# Reading the interface between a minibinder and a Nocardioides HD domain protein

The target, an HD domain-containing protein from Nocardioides: MESSESPGHLTDLTRWWPLSDHDELRHDLEAAYRSPDRGYHDVRHLVEVFERLAELSVDHRFEPTEVLLAAWFHDAVYDGTSAAEERSAQWAAEALAGTDADAAEVARLVRLTAGHRPEPGDAAGQALSDADLAILAATPQRYAQYAAGIRREYARYGDRDFAAGRIAVLEDLLAGEWIYATRHARERWEHQARTNVSTELVTLRTMAWDVAGLPDADA

The starting binder, 64 residues long: MAKALKAIQRLILEKMNLTEEQKENLRKQVDEKVKEYDENPSEDPIEIEVGGRTVSVAPIDPKI

Here is the predicted structure of the unmutated complex.
């Protein structure tokens, strides 16, 4: 089992590139994920998504070209706005026009990563969504690193505002019957993911209350 | 934004010692603010009143 912190597996991403050409596009995408402004959503995240897609592919069928390209693009624009996934999808559509890949399908898959709500029967969307969320099922130590990375990406917000937003996102994930869509992820990742997310929610609720200074309503 | 405001509402209802009238007023206020935001989204913080105090909630939607 290769460590996700090994420099070698993060420096050569050509094995995940599904086109026979367009190396300049690949280099532009790599540069985006290596930007120093990134916390969790960096090149390590990208490689982890690829590795989880490979894990899923053992027993969940999907067309690999469009799903891998969608993974390459899904966080490529990272500007801290709610428009980031749409801009990433637009980049995919424009850059892949004229290739053998189905550019519209790649753009669709990228847009799906904004909400992680693949439809029943959408094998490609289910695979990408689950791979993108696989970090939730990490060991507690790796989950803590991930959560700290997310906190750094939102450093411009104080603890109360960040916690409120993070709580909302995590509670939404837990509200459904399943976080994950694939059988593989439901059997192997779901329980640990719910444990990790629930544990973080306890911490976040304490942080939102202790540091926010919300007024005591007794007054 | 709507989800963040709902999360803050739940924390206030769970943690603050509010009268039933105060709880109902908070619920109505939050519902109105969510509807207003959905109809006219803004980057401005949303303010709610609870217990004679103002709570400001920033429009943040963190990535997972």
């Amino acid at each position: 089992m290769e460590s996700s912190e090994s420099p070698g597996h993060l420096t050569d991403l050509t094995r995940w590139w599904p086109l026979s050409d367009h190396d300049e596009l690949r280099h532009d995408l790599e540069a985006a994920y290596r930007s120093p402004d990134r916390g969790y959503h960096d090149v390590r995240h990208l490689v982890e998504v690829f590795e989880r897609l490979a894990e899923l592919s053992v027993d969940h069928r999907f067309e690999p070209t469009e799903v891998l390209l969608a993974a390459w693009f899904h966080d490529a624009v990272y500007d801290g706005t709610s428009a980031a996934e749409e801009r990433s999808a637009q980049w995919a559509a424009e850059a892949l026009a004229g290739t053998d890949a189905d550019a519209a399908e790649v753009a669709r898959l990228v847009r799906l990563t904004a909400g992680h709500r693949p439809e029943p029967g959408d094998a490609a969307g289910q695979a990408l969504s689950d791979a993108d969320l696989a970090i939730l099922a990490a060991t507690p130590q790796r989950y803590a690193q991930y959560a700290a990375g997310i906190r750094r990406e939102y450093a411009r917000y104080g603890d109360r505002d960040f916690a409120a937003g993070r709580i909302a996102v995590l509670e939404d994930l837990l509200a459904g019957e399943w976080i994950y869509a694939t059988r593989h992820a439901r059997e192997r990742w779901e329980h640990q993911a719910r444990t990790n997310v629930s544990t973080e929610l306890v911490t976040l609720r304490t942080m939102a209350w202790d540091v926010a200074g919300l007024p005591d309503a007794d007054a | 934004m709507a989800k963040a405001l709902k999360a803050i509402q739940r924390l206030i209802l769970e943690k603050m010692n509010l009268t039933e009238e105060q709880k109902e007023n908070l619920r109505k206020q939050v519902d109105e603010k969510v509807k207003e935001y959905d109809e006219n989204p803004s980057e401005d913080p949303i303010e709610i009143e609870v217990g004679g105090r103002t709570v400001s909630v920033a429009p943040i939607d963190p990535k997972i």

The binder's first helix lies along target residues A164 to D172 and reaches W209. A binder strand passes target L214 and P215, and the C-terminal tail runs past target Y154 and Y157 toward H41, D75 and E85.

Every structure and outcome here comes from computation, not from experiment. Each variant is built on and compared with the incumbent, the best design so far.

## K15R/R53Y

Q: Binder K15, in the first helix, rests on target W209, and R53, in the strand, on target P215. What do arginine and tyrosine do there?

A: Predicted binding is improved, and this becomes the incumbent. R15 stays on W209 and forms a backbone hydrogen bond with target A217, while Y53 covers both L214 and P215. Binder L11 and I12 also reach W209. A ring plausibly suits the nonpolar patch, but the pair's effects cannot be separated here.

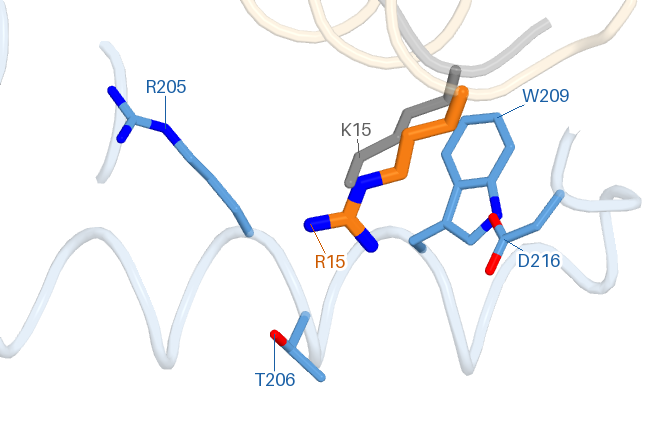
K15R near target R205, W209 and D216, with the old side chain gray, the new one orange and target residues blue. Here and below, any dashes link polar atoms that lie close in one sampled model; only those that persist from model to model count as bonds in the text.

## I12M/I60K

Q: Binder I12, in the first helix, touches target W209 and L214; I60, in the tail, touches target Y154 and Y157. How do methionine and lysine fare?

A: The predicted loss is large, and no reliable bound structure emerges. Placing a charge against aromatic rings may be costly, though either substitution could be responsible.

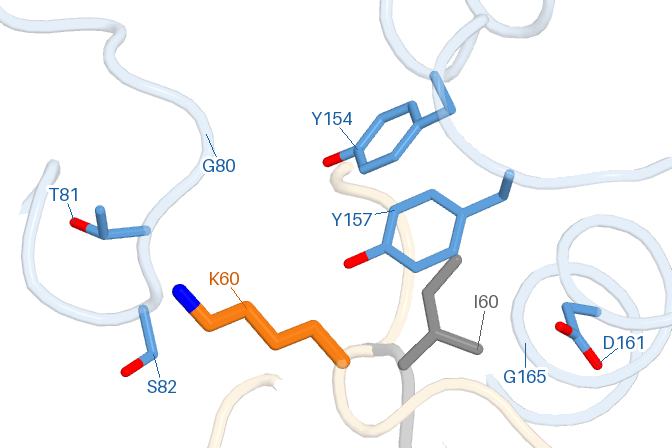
I60K near target Y154, Y157 and D161.

## A7V

Q: Binder A7, in the first helix, contacts only target I167. What happens with valine?

A: The calculation favors it, and V7 is kept. It spans target A164, I167 and A168, so the extra methyl groups probably fill a shallow nonpolar surface that alanine leaves open.

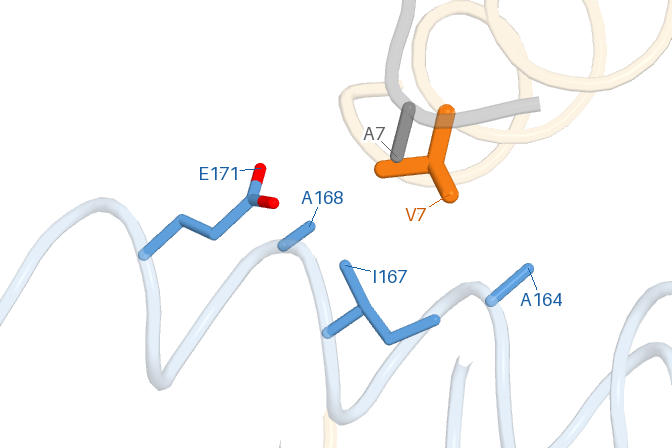
A7V beside target A164, I167 and A168.

## Y53K

Q: Binder Y53 lies against target L214 and P215. What if it becomes lysine?

A: Predicted binding is essentially unchanged, and Y53 stays. K53 only grazes target G213 and L214, so the ring's packing appears dispensable in this design.

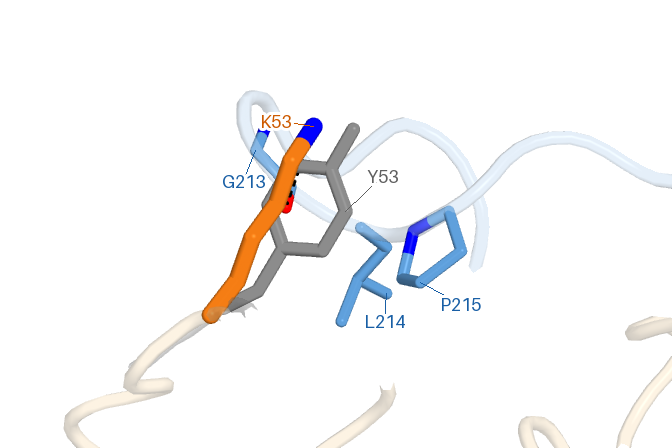
Y53K beside target G213, L214 and P215.

## I60F

Q: Binder I60 sits among target Y154, Y157 and F162. How does phenylalanine compare?

A: It is expected to give a weaker binder. F60 keeps those partners and adds target G165, but binder P62 shifts from target F162 to V169. The larger ring may disturb how the tail sits.

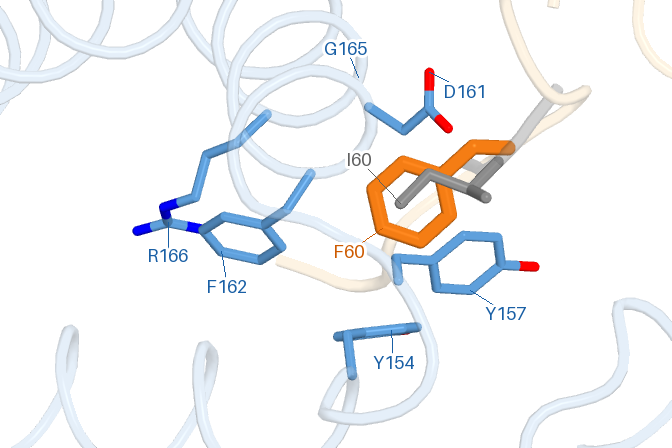
I60F among target Y154, Y157, F162 and G165.

## D61L/P62F

Q: In the binder's tail, D61 brushes target Y154 and V169, while P62 nestles against target Y154, F162, G165 and R166. What follows from leucine and phenylalanine?

A: Predicted binding is reduced. L61 reaches target T81 and S82 and makes a backbone hydrogen bond to Y154; F62 adds V169, while binder I60 leaves F162. The added contacts do not explain the loss, but removing proline's rigidity might.

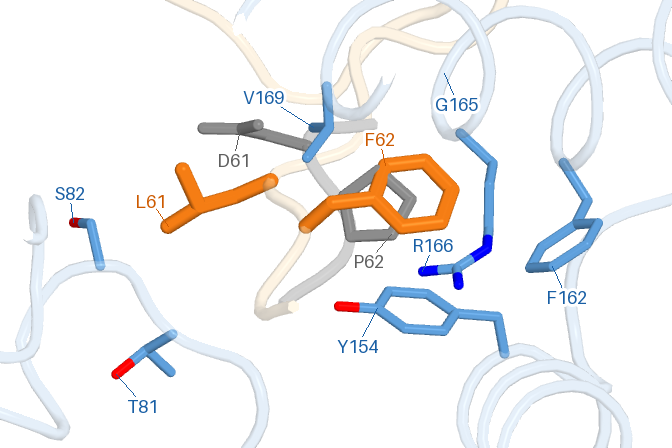
D61L/P62F near target T81, S82, Y154 and F162.

## K6L

Q: Binder K6, in the first helix, has no lasting contact with the target. Does leucine make a difference?

A: Yes, it brings a predicted gain and joins the incumbent. L6 makes no lasting contact either, and binder K3 loses its salt bridge to target D172. The contacts offer no explanation.

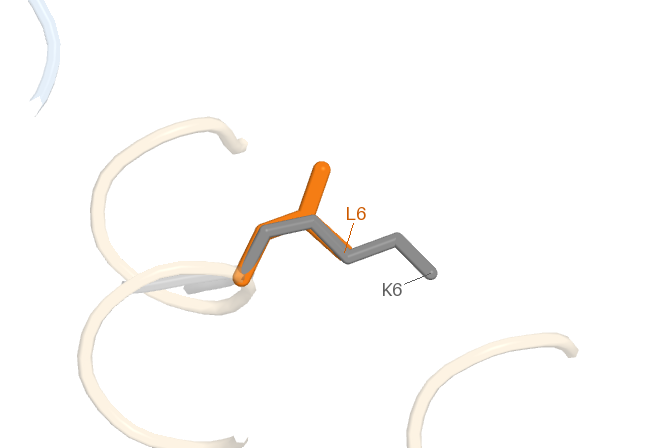
K6L, with no target residue near enough to draw.

## L26F

Q: Binder L26, in the second helix, makes no persistent target contact. What does phenylalanine do?

A: Predicted binding stays about level, so L26 remains. F26 also stays off the target, which probably explains the indifference.

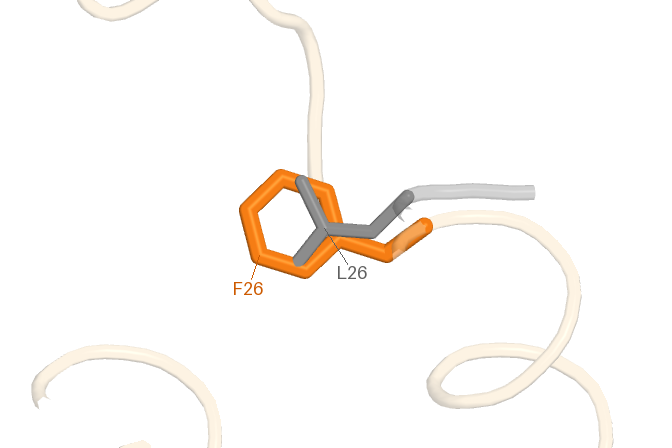
L26F, with no target residue within drawing range.

## A4S/I8M/D61E

Q: In the binder's first helix, A4 touches target A164, and I8 touches R160 and A164. Tail residue D61 skims target Y154 and V169. How do serine, methionine and glutamate fare together?

A: They are predicted to improve binding, and all are carried forward. Each keeps the same partners. Binder K3 regains its salt bridge to target D172, and P62 returns to F162, while I60 leaves Y154 and F162. A subtle repositioning may be responsible, but no single substitution can take the credit.

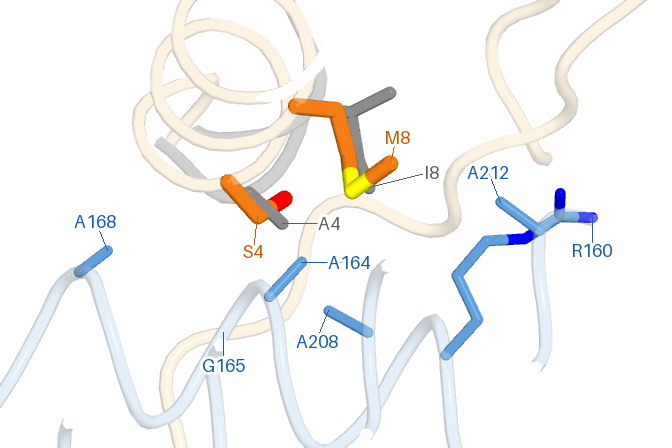
A4S/I8M near target R160, A164 and A168.

## V7A/K63R

Q: Binder V7 covers target A164, I167 and A168. Tail residue K63 lies against target H41 and Y78 and forms salt bridges with D75 and E85. What do alanine and arginine change?

A: The pair is disfavored by the calculation. A7 loses A164, and R63 keeps both salt bridges but no longer packs against H41 or Y78. Given the earlier A7V result, losing valine probably contributes; arginine's share is uncertain.

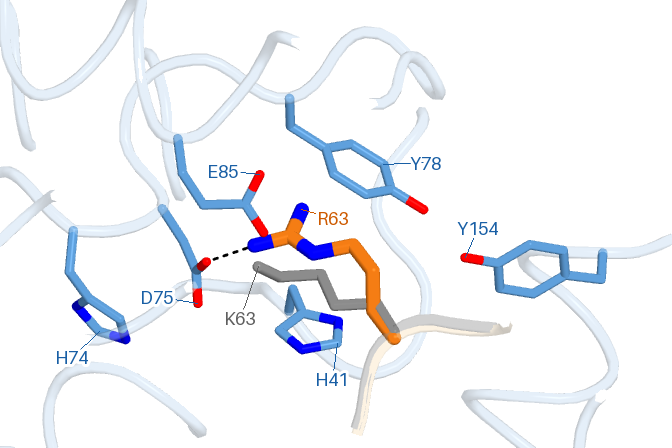
K63R among target H41, D75, Y78 and E85.

## S4N/N17F/P62D

Q: Binder S4 touches target A164, loop residue N17 touches target A217, and P62 sits against target Y154, F162, G165 and R166. What about asparagine, phenylalanine and aspartate, respectively?

A: Predicted binding is greatly reduced. N4 only skims the target, F17 holds no contact, and D62 lies against R166 and V169, away from both rings. A carboxylate likely suits this aromatic recess poorly, though all three substitutions give up packing.

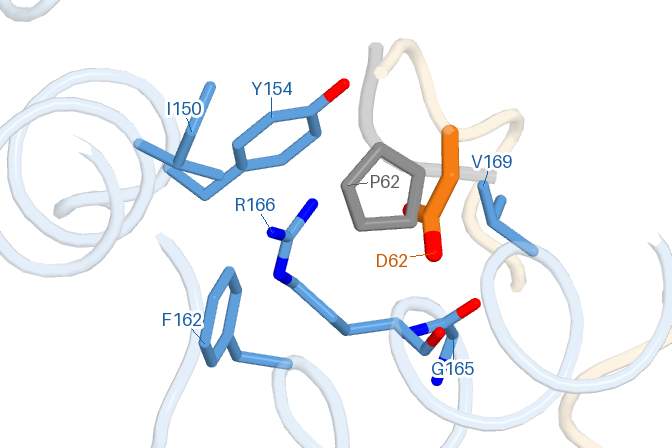
P62D near target Y154, F162, R166 and V169.

## V7I/P62Q/I64Y

Q: Binder V7 rests on target A164, I167 and A168, and P62 beside target Y154 and F162. Terminal I64 meets target L133, V169 and L173, with a backbone hydrogen bond to H41. How do isoleucine, glutamine and tyrosine compare?

A: This is expected to be a much weaker binder. I7 and Q62 keep their partners, and Q62 hydrogen-bonds to the F162 backbone. Y64 leaves V169, L173 and H41 for target H116 and D132, forming new hydrogen bonds. These may not repay the lost aliphatic packing, although losing proline could also matter.

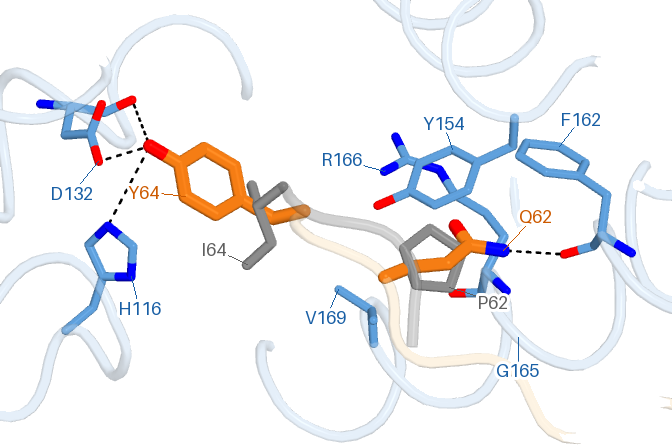
P62Q/I64Y near target H116, D132, Y154 and F162.

## M8L/I12L/M16D

Q: Binder M8 contacts target R160 and A164, I12 contacts W209 and L214, and loop residue M16 contacts W209, L214 and P215. What do two leucines and an aspartate do?

A: They are predicted to impair binding. L8 retains only R160, L12 merely brushes target A212, and D16 has no stable partner. Uncovering the nonpolar W209 and L214 patch probably outweighs a new salt bridge between binder E14 and target R205.

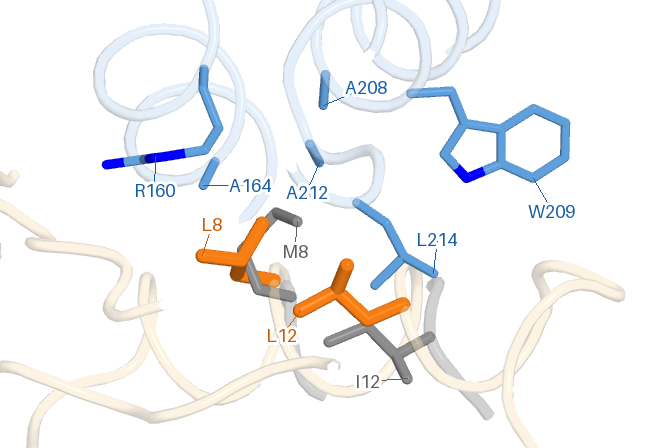
M8L/I12L near target R160, A164, W209 and L214.

## S4V

Q: Binder S4 lies against target A164. What is the effect of valine?

A: It brings a predicted loss. V4 still touches A164, but binder M8 leaves that residue, and I12 and Y53 leave target L214. A branched side chain may nudge the helix out of position where alanine and serine fit.

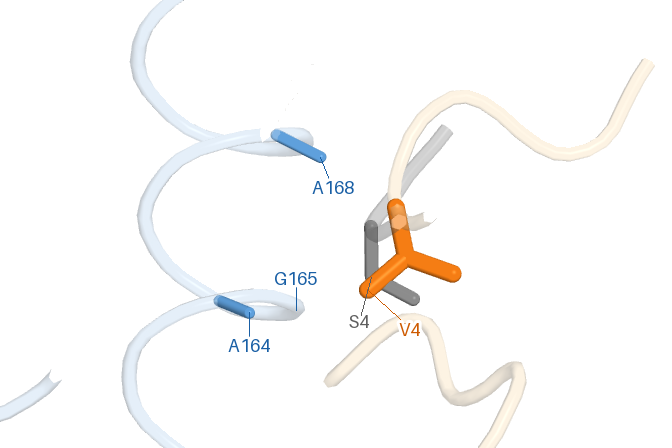
S4V beside target A164, G165 and A168.

## R15K

Q: Binder R15 rests on target W209 and shares a backbone hydrogen bond with A217. What does returning to lysine do?

A: Predicted binding barely moves, and R15 stays. K15 preserves both interactions, so either long, basic side chain seems to serve.

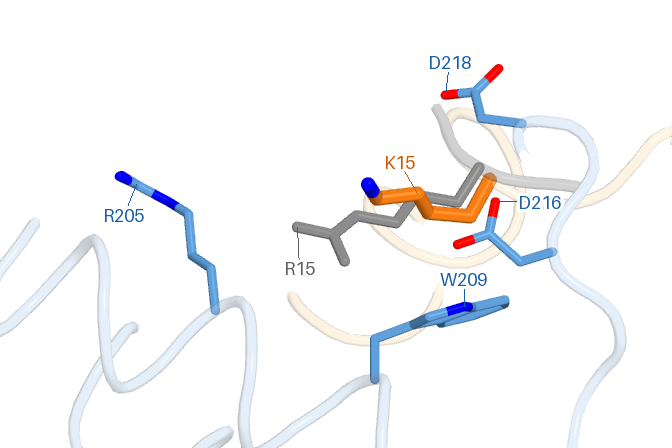
R15K near target R205, W209 and D216.

## R15Q/E61P

Q: Binder R15 meets target W209 and A217, while E61 lightly touches target Y154 and V169. How do glutamine and proline fare?

A: The calculation strongly disfavors them. Q15 keeps W209 but loses the A217 hydrogen bond, and P61 only grazes Y154. Binder M8, I12 and M16 also shed contacts. Lost charge near the target's acidic C-terminus or a constrained binder tail could each contribute.

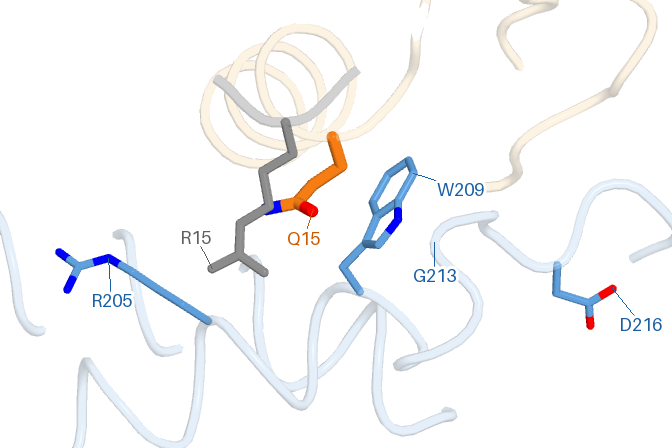
R15Q near target R205, W209 and D216.

## Y53R

Q: Binder Y53 covers target L214 and P215. What happens when the original arginine returns?

A: Predicted binding is reduced. R53 contacts only target G213, binder I12 leaves W209, and R15 loses its bond to A217. This suggests that R53Y contributed to the first variant's gain. Because lysine was tolerated earlier, the cause may be arginine's particular fit more than its charge or the missing ring.

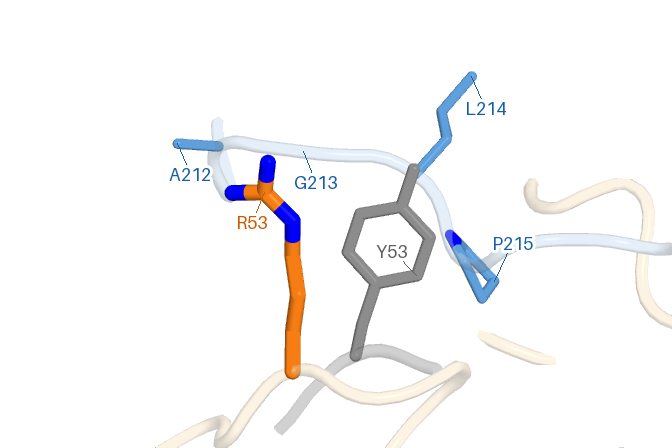
Y53R beside target G213, L214 and P215.

## What this target wants from a binder

The best design carries A4S/K6L/A7V/I8M/K15R/R53Y/D61E. It is expected to be a much stronger binder than the start, and its interface is modelled with confidence.

Its sequence: MAKSLLVMQRLILERMNLTEEQKENLRKQVDEKVKEYDENPSEDPIEIEVGGYTVSVAPIEPKI

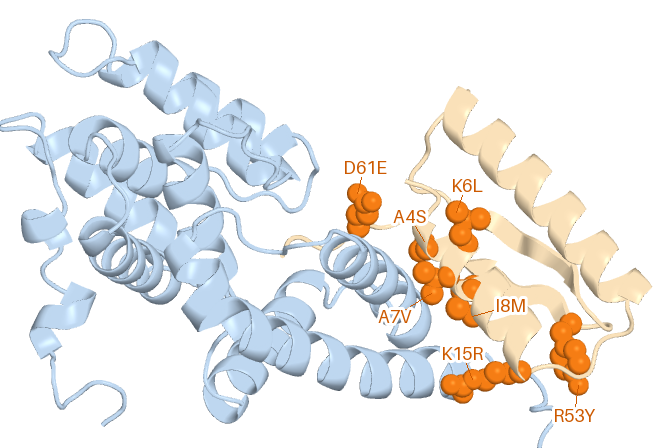
The whole complex, with the target pale blue, the binder pale orange and side chains that differ from the start as orange spheres.

Along the binder's first helix, the predictions favor a small residue at position 4 and valine at 7, against target A164, I167 and A168. Leucine at 6 is favored without direct contact. Around target W209, L214 and P215, the best design places nonpolar L11, I12 and M16, with arginine or lysine at 15. At 53, tyrosine is preferred to arginine, while lysine is tolerated.

In the binder's tail, the predictions favor keeping I60 and P62 against the target's aromatic residues, K63 between target D75 and E85, and I64 against L133, V169 and L173. Much of this evidence comes from combined substitutions, so individual roles remain tentative.

The calculations argue against valine at 4, phenylalanine at 60, and variants that replace P62 or put charges at nonpolar positions 16 and 60. Extra contacts or hydrogen bonds do not reliably improve predicted binding when existing packing is disturbed.